The surface that this antibody Fv covers on its target, a peptidase A2 domain-containing protein from Alicyclobacillus, has two characters. A helix and neighbouring strands offer a patch of leucines and phenylalanines, while the loops offer aspartates, backbone groups and another aromatic ring. The structures and binding outcomes described here are all computed, with no measured affinities behind them.

Target sequence: MSMAIYRGAIQNDTFYFAPLINGTRVHRMILDTGAFELTFTQKVANQLGLPNLGPIQVGGVGGTAQAYRSECEIEINGNRFPKTPCIVDPSFTEGSGLFGLRFFLENKIMLQLDPVKQTLTVSRA

Starting Fv: VH: EVQLVQSGAEVKKPGSSVKVSCKASGYSFIYSSIHWVRQAPGQGLEWIGEILPAINLIKYNQKFKDRATLTVDKSTSTAYMELSSLRSEDTAVYYCARNDLRGEFSGMVVWGQGTLVTVSS VL: DIQMTQSPSSVSASVGDRVTITCKASQSVSRYRAWYQQKPGKSPKLLIYKGGNLASGVPSRFSDSGSGTDFTLTISSLQPEDFATYFCQQSSLLSWTFGGGTKVEIK

Here is the predicted structure of the unmutated complex.
């Protein structure tokens, strides 16, 4: 049984949607099924008041960037998931951030992406 | 030790179907993606699709969407790829491969040995 | 779908040579790219993942460099065991795509 349906947009093989995070609709979050962590741009992290919970490095051999760990509250149809781990990456500027698979895996939330309807359905297992 | 062991070679006629199995061991099966990739003789690698059982994530290369079906049997830690309406150009070695998403810097880190499927009249 | 163009299709080289293999993607793949080595009759082997991270046991003569649309595998000093076919790969929401492959042969 579905918890929610996100109506988003697909542009250039990328799905953009607007999850509710720290009480704010965060538009143009990118669903990234090739990423593990939930990651925000610095601009969005400032808007959400995300705390700096310690540094990490991100990036590859040719370039590394300093990022930091943070946490947020995700809400889906009235269900609240406080202290959800995330990363703030100041070097990342596309959209509002990347929504990786960690949150869905850890909370056993199933995904159904419909690229024709441009919807993401989330449901409990 | 992480292993992917595939079913044996198959000879099929055009218009039929094939179902290749991929048995996983040595890891938590439902939390890893299994990819299917094929390689025609003398050709490159072609991605067929991905399945991640824990969150019901299933993706298909659009070329195969109408003919390929990816399934799992969680009780036996076995993934299956079925390809229907076979043609001679479907002759290839079919691989399963594991993607370790939790490593963050993952790719197809473990590959099955490959299954030759020959489609001939 | 993201198109991947890999070049050259083959290269003849000698032990000790520097070999470069290039992939171009029709749109940025960022760091969601990988490189594989394949020897005849064998399954592919992951060399490099996520923008230049060496897989376990892969020697440091292998490296990845470049942008999200134009990236290169470099073998700094070719060894006898490096004669093989190499593939780039990208991942996106809807698909995983391989380049066409580059066969590295003994000159």

Numbering runs sequentially along each chain. Antibody residues are marked heavy or light, and all others belong to the target. At the outset, heavy Ile55 in CDR-H2 lies against Leu101, Phe104, Leu105, Ile109 and Leu111, and its backbone hydrogen-bonds to that of Leu111. CDR-H3 reaches Leu101 and Phe36. Light Leu93 sits among Phe15, Leu31, Thr33 and Leu113, while light Tyr32 and light Ser92 hydrogen-bond to Asp32 and Asp13, respectively. Each mutant is built on, and compared with, the best design so far, called the incumbent.

The first mutant changes light glycine 52 to isoleucine and light leucine 93 to arginine. Predicted binding is much weaker. No reliable pose emerges, so the explanation must come from the old contacts. Light Gly52 has no steady partner, whereas light Leu93 occupies a largely nonpolar site. Placing a charge there is the likelier fault, though the edits are not tested separately.

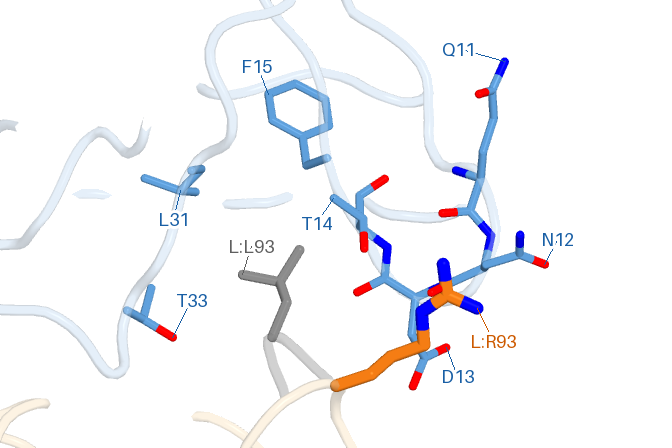
Light leucine 93 to arginine, laid onto the incumbent's pose near Phe15, Leu31 and Thr33, with the old side chain gray, the new one orange and target residues blue. Dashes in these pictures mark polar contacts in a single prediction; a bond that most other predictions lack is treated as absent in the text.

Changing heavy alanine 54 to glycine and heavy arginine 102 to isoleucine is predicted to strengthen binding greatly. The contacts do little to explain it. Heavy residue 54 only grazes Leu105 in either form, now brushing Met110 too, and heavy residue 102 still rests on Phe36. Glycine may give CDR-H2 more room or backbone freedom beside the helix, but the gain belongs to the pair. Both edits are carried forward.

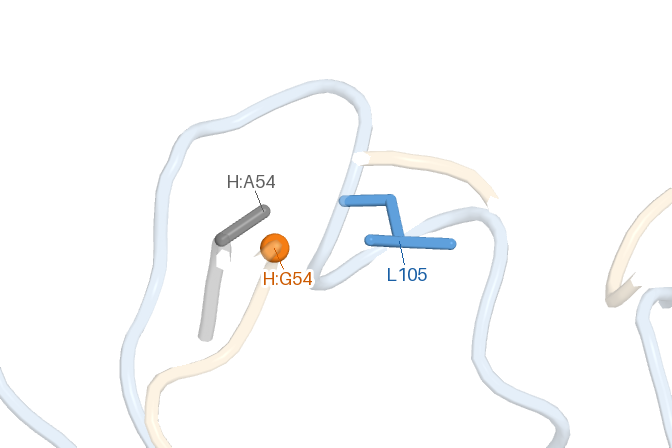
Heavy alanine 54 to glycine, beside Leu105.

With light glutamine 27 to arginine and light leucine 94 to lysine, predicted binding is far weaker, and the Fv has no dependable placement. In the incumbent, light Gln27 skims Asp13, and light Leu94 lies against Asp13 and Pro115. Positive charges might seem suited to an aspartate, but any attraction apparently fails to repay the loss of the leucine's fit.

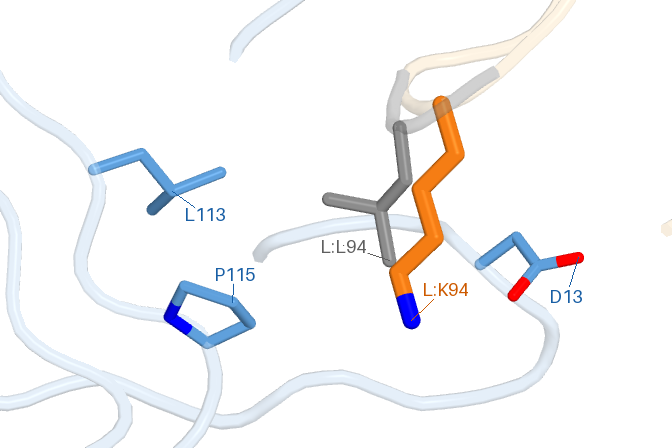
Light leucine 94 to lysine, with Asp13, Leu113 and Pro115.

The next mutant combines heavy leucine 101 to aspartate with light tyrosine 32 to lysine, and is predicted to weaken binding sharply. Its pose is uncertain. Heavy Leu101 ordinarily meets the target's own Leu101, a poor neighbour for a carboxylate. Light Tyr32 hydrogen-bonds to Asp32 and covers both it and Gly34, and lysine has no ring to offer. Either loss could be responsible.

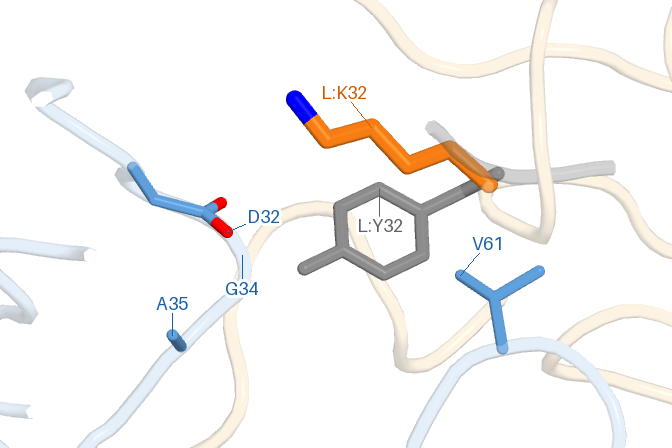
Light tyrosine 32 to lysine, placed on the incumbent's pose near Asp32 and Gly34.

Heavy leucine 52 to isoleucine, together with heavy isoleucine 55 to valine, gives stronger predicted binding. Heavy Leu52 scarcely reaches Leu101, whereas the isoleucine settles against Leu101 and Thr33. Heavy Val55 gives up Leu101 but keeps Phe104, Leu105, Leu111 and the backbone hydrogen bond, and heavy Leu57 gains contact with Thr33 and Gln112. The two beta-branched side chains seem to share the hydrophobic patch more comfortably. This mutant becomes the incumbent.

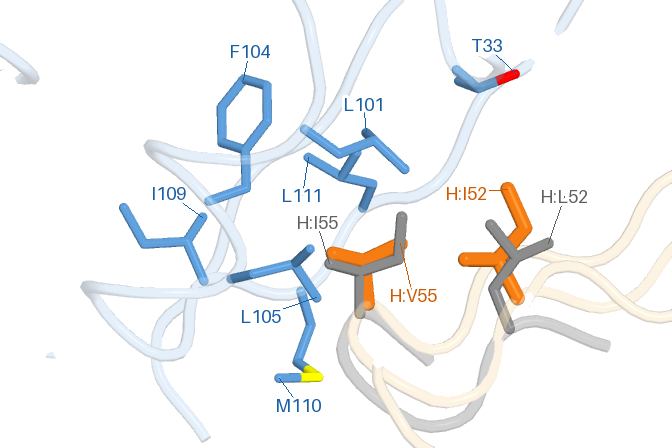
Heavy leucine 52 to isoleucine and heavy isoleucine 55 to valine, with Thr33, Leu101, Phe104, Leu105 and Leu111.

Pairing heavy glycine 54 to alanine with light asparagine 53 to tyrosine is predicted to weaken binding greatly. Yet contacts are gained. The alanine presses on Leu105, and the tyrosine lies against Gly59 and hydrogen-bonds to the backbone of Gly60 and Gly63. Perhaps the methyl group crowds the helix, or ordering a glycine-rich stretch of the target costs more than it returns.

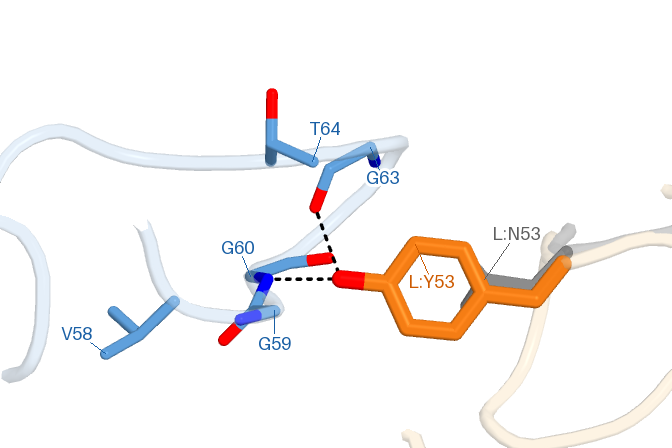
Light asparagine 53 to tyrosine, near Gly59, Gly60 and Gly63.

Heavy glycine 54 to leucine comes with light glycine 52 to asparagine, and predicted binding is much weaker. Light residue 52 has no lasting contact before or after. The new leucine meets Leu105, while heavy Leu57 loses Gln112, suggesting that bulk at heavy position 54 disturbs the seating of CDR-H2.

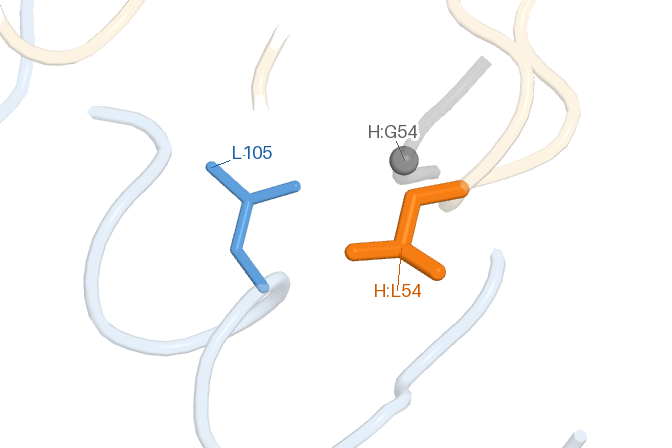
Heavy glycine 54 to leucine, beside Leu105.

For heavy isoleucine 52 to proline plus heavy leucine 101 to valine, the prediction is far weaker binding, without a trustworthy pose. Both original side chains touch the target's Leu101. Proline restricts the backbone and removes an amide hydrogen, and valine has a shorter reach than leucine, so the pair may loosen the hold on that residue from two sides.

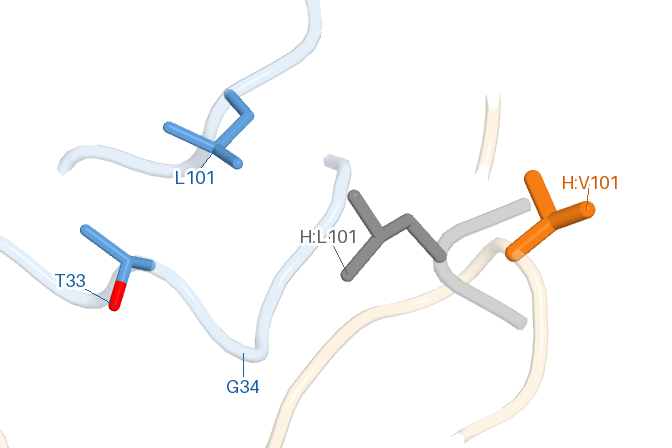
Heavy leucine 101 to valine, overlaid on the incumbent's pose with the target's Thr33, Gly34 and Leu101.

Heavy glutamate 104 to serine and light serine 95 to proline are together predicted to weaken binding severely. No convincing complex results, and the old contacts do not say why: heavy Glu104 has no steady partner, and light Ser95 only brushes Asp13. One possibility is that proline reshapes CDR-L3 and displaces the two leucines just before it.

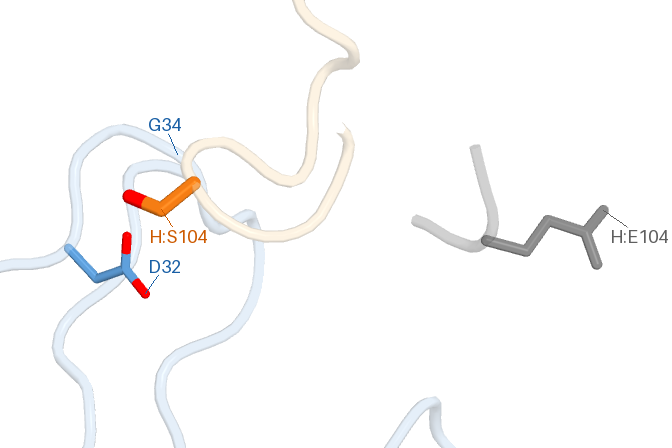
Heavy glutamate 104 to serine, set onto the incumbent's pose near Asp32 and Gly34.

When heavy glycine 54 to valine accompanies heavy valine 55 to isoleucine, predicted binding is much weaker. The isoleucine keeps the backbone bond and adds Leu101 and Ile109, and the new valine leans on Leu105. However, heavy Ile52 loses Leu101, heavy Leu57 loses Gln112, and light Asp1 comes close to the like-charged Asp13. Added bulk appears to win contacts at its neighbours' expense.

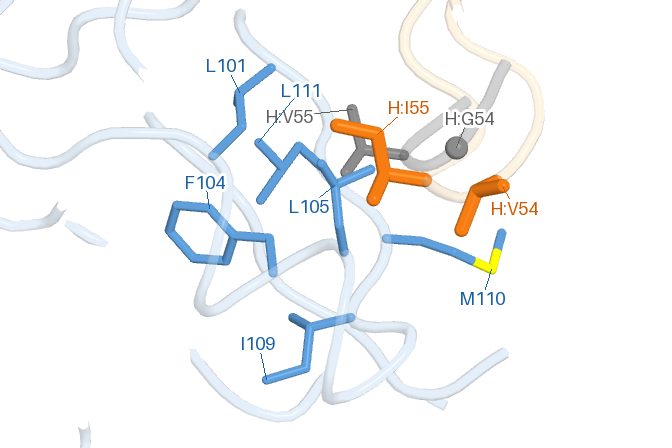
Heavy glycine 54 to valine and heavy valine 55 to isoleucine, with Leu101, Phe104, Leu105, Ile109 and Leu111.

Another mutant takes heavy isoleucine 52 to valine and heavy glycine 103 to tryptophan. It is predicted to weaken binding greatly, and its placement is unresolved. Valine trims a side chain that touches Thr33 and Leu101. Heavy Gly103 barely meets Phe36, but slight contact need not mean free space, and CDR-H3 may be unable to house an indole there.

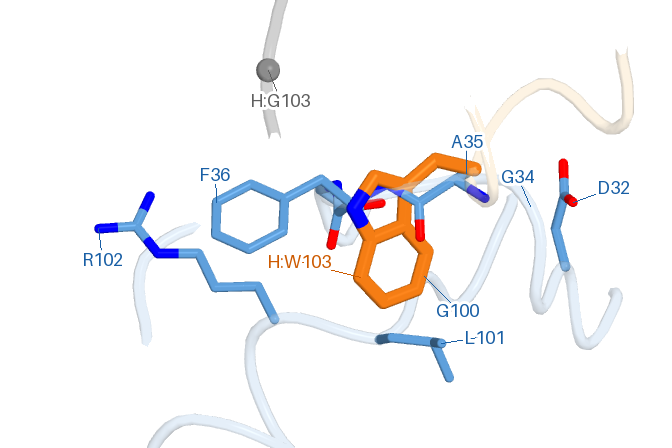
Heavy glycine 103 to tryptophan, laid onto the incumbent's pose near Gly34, Ala35, Phe36 and Glu37.

Heavy tyrosine 31 to alanine, with heavy glycine 54 to alanine, makes predicted binding weaker. The tyrosine spans Phe36 and Leu105, and its replacement holds neither. Heavy Ala54 again presses on Leu105, and heavy Ser106 loses its hydrogen bond to the Gly34 backbone. Either the missing ring or the added methyl group could account for the decline.

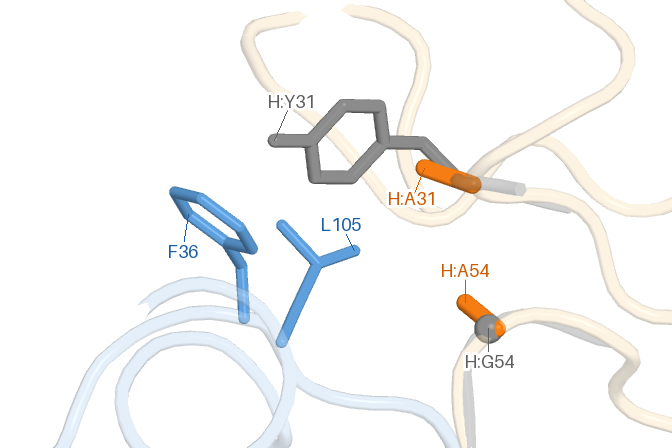
Heavy tyrosine 31 to alanine and heavy glycine 54 to alanine, with Phe36 and Leu105.

Changing heavy leucine 57 to aspartate and light lysine 50 to leucine is predicted to weaken binding by a wide margin, leaving no credible pose. Heavy Leu57 lies against Thr33, Leu111 and Gln112, where a carboxylate would probably shed water without finding a countercharge. Light Lys50 only skirts Gly60, Val61 and Gly62, though its replacement may also contribute.

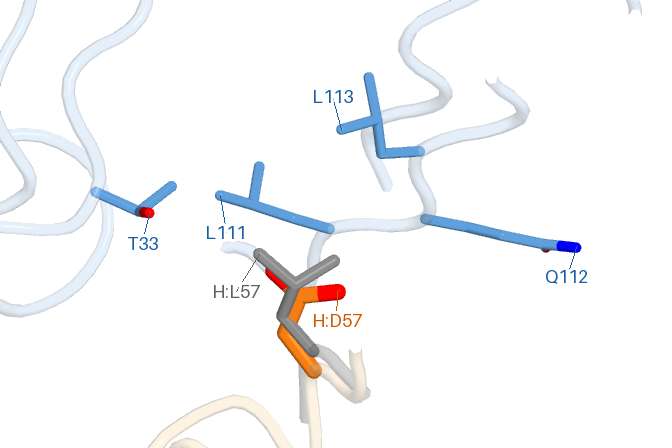
Heavy leucine 57 to aspartate, placed on the incumbent's pose among Thr33, Leu111, Gln112 and Leu113.

Heavy isoleucine 102 to arginine, combined with heavy serine 106 to tyrosine, is predicted to strengthen binding. The serine offers a hydrogen bond to the Gly34 backbone, whereas the tyrosine covers Asp32, Gly34 and Ala35 and hydrogen-bonds to Asp32 and the Ala35 backbone. The restored arginine rests on Phe36, which the isoleucine by this stage only grazes. Heavy Glu104 also engages, lying against Ala35 and Phe36 and bonding to the latter's backbone. CDR-H3 thus appears to grip this loop more fully. Both edits pass into the new incumbent.

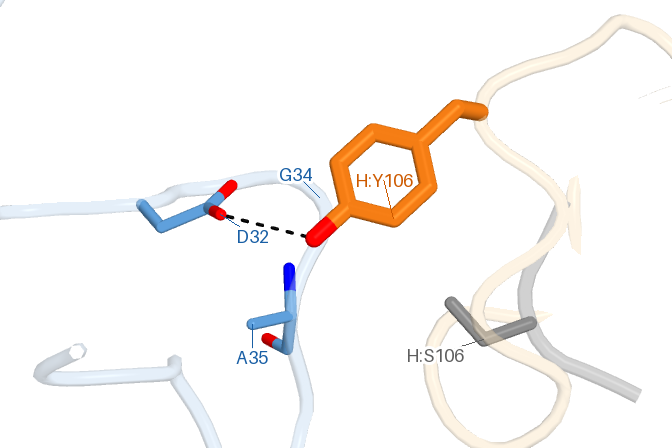
Heavy serine 106 to tyrosine, with the old binder laid onto the new pose near Asp32, Gly34 and Ala35.

With heavy valine 55 to tryptophan and heavy glutamate 104 to histidine, predicted binding is far weaker. The tryptophan reaches the hydrophobic patch but lacks the backbone bond to Leu111. The histidine turns to Asp32, Thr33 and Gly34, abandoning the glutamate's bonds to the Phe36 and Glu37 backbone. The whole pose shifts, and heavy Asn56, heavy Leu57 and heavy Leu101 lose contacts that the new ones apparently do not replace.

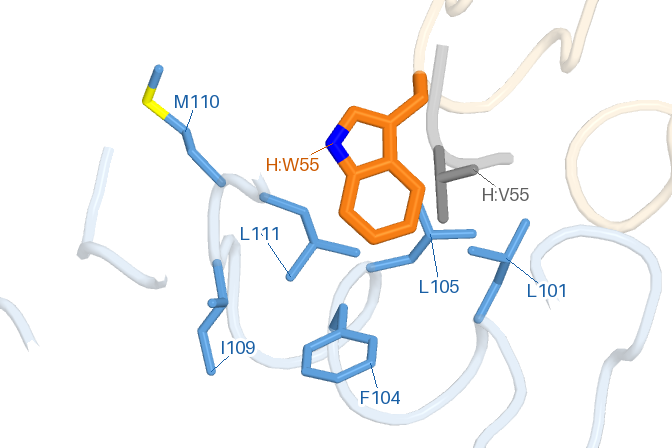
Heavy valine 55 to tryptophan, with the old binder overlaid on the new pose near Leu101, Phe104, Leu105 and Leu111.

Light tyrosine 32 to arginine and light serine 92 to aspartate leave predicted binding essentially unchanged. Light residue 32 lets go of Asp32, and light residue 92 exchanges a hydrogen bond to Asp13 for an encounter between like charges. Meanwhile light Arg31 forms a salt bridge with Asp32 and heavy Tyr31 hydrogen-bonds to Glu106, which may offset those losses. The incumbent stays.

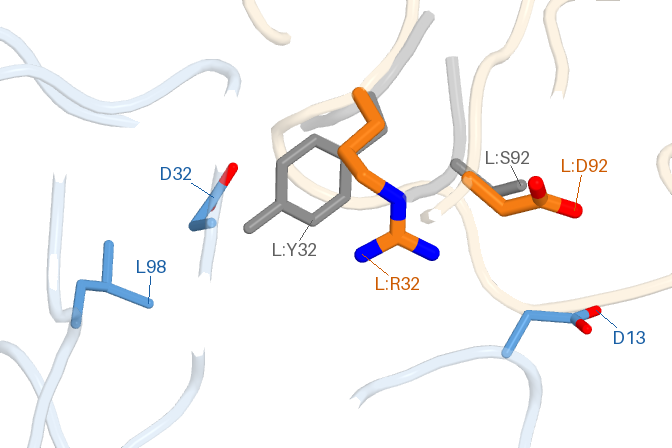
Light tyrosine 32 to arginine and light serine 92 to aspartate, with Asp13, Asp32 and Leu98.

Heavy tyrosine 31 to methionine, alongside heavy valine 55 to methionine, is predicted to weaken binding. Heavy Met31 keeps the tyrosine's partners, Phe36 and Leu105. Heavy Met55 adds Leu101, but heavy Ile52 loses that contact and the backbone bond to Leu111 disappears. As with tryptophan, a longer side chain may hold the two backbones apart.

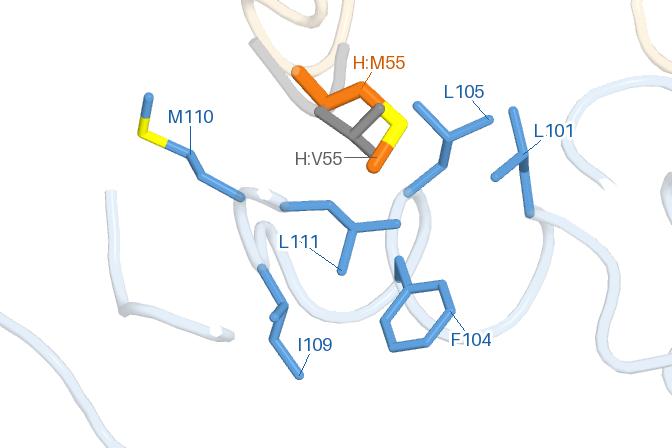
Heavy valine 55 to methionine, with Leu101, Phe104, Leu105 and Leu111.

The best design overall is therefore the incumbent carrying four heavy-chain edits: leucine 52 to isoleucine, alanine 54 to glycine, isoleucine 55 to valine and serine 106 to tyrosine. Heavy Arg102 is back as it began, and the light chain is unchanged. The interface is modelled with confidence, and predicted binding is much stronger than at the start.

Final Fv: VH: EVQLVQSGAEVKKPGSSVKVSCKASGYSFIYSSIHWVRQAPGQGLEWIGEIIPGVNLIKYNQKFKDRATLTVDKSTSTAYMELSSLRSEDTAVYYCARNDLRGEFYGMVVWGQGTLVTVSS VL: DIQMTQSPSSVSASVGDRVTITCKASQSVSRYRAWYQQKPGKSPKLLIYKGGNLASGVPSRFSDSGSGTDFTLTISSLQPEDFATYFCQQSSLLSWTFGGGTKVEIK

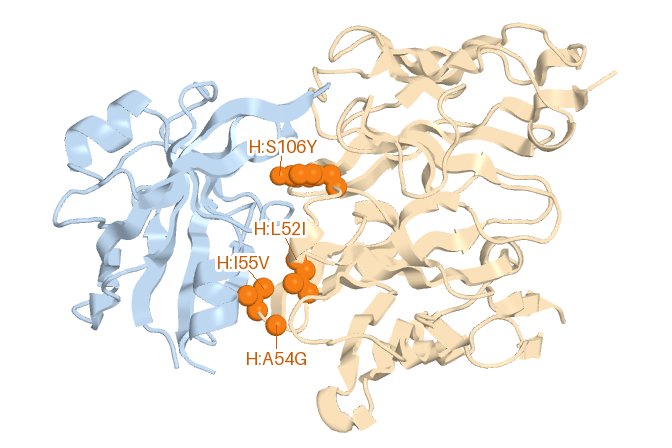
The whole final complex, with the target pale blue, the Fv pale orange and side chains that differ from the start as orange spheres.

Because the edits come in pairs, preferences at single positions remain inferences. On the patch formed by Leu101, Phe104, Leu105 and Leu111, the predictions favor modest aliphatic side chains: heavy Ile52, heavy Leu57, heavy Leu101 and heavy Val55, with the valine's backbone bond to Leu111 intact and glycine at heavy position 54. Along the loop from Asp32 to Glu37, they favor residues that combine packing with hydrogen bonds, as heavy Tyr106 and heavy Glu104 do, while heavy Tyr31 and heavy Arg102 rest on Phe36. In the light chain they favor leucines at positions 93 and 94, whereas the polar contacts of light Tyr32 and light Ser92 seem negotiable when others compensate. They disfavor charges in place of the interface leucines, extra bulk at heavy positions 54, 55 and 103, and proline at heavy 52 or light 95. Close fit with backbone hydrogen bonds preserved is predicted to serve better here than added contact alone.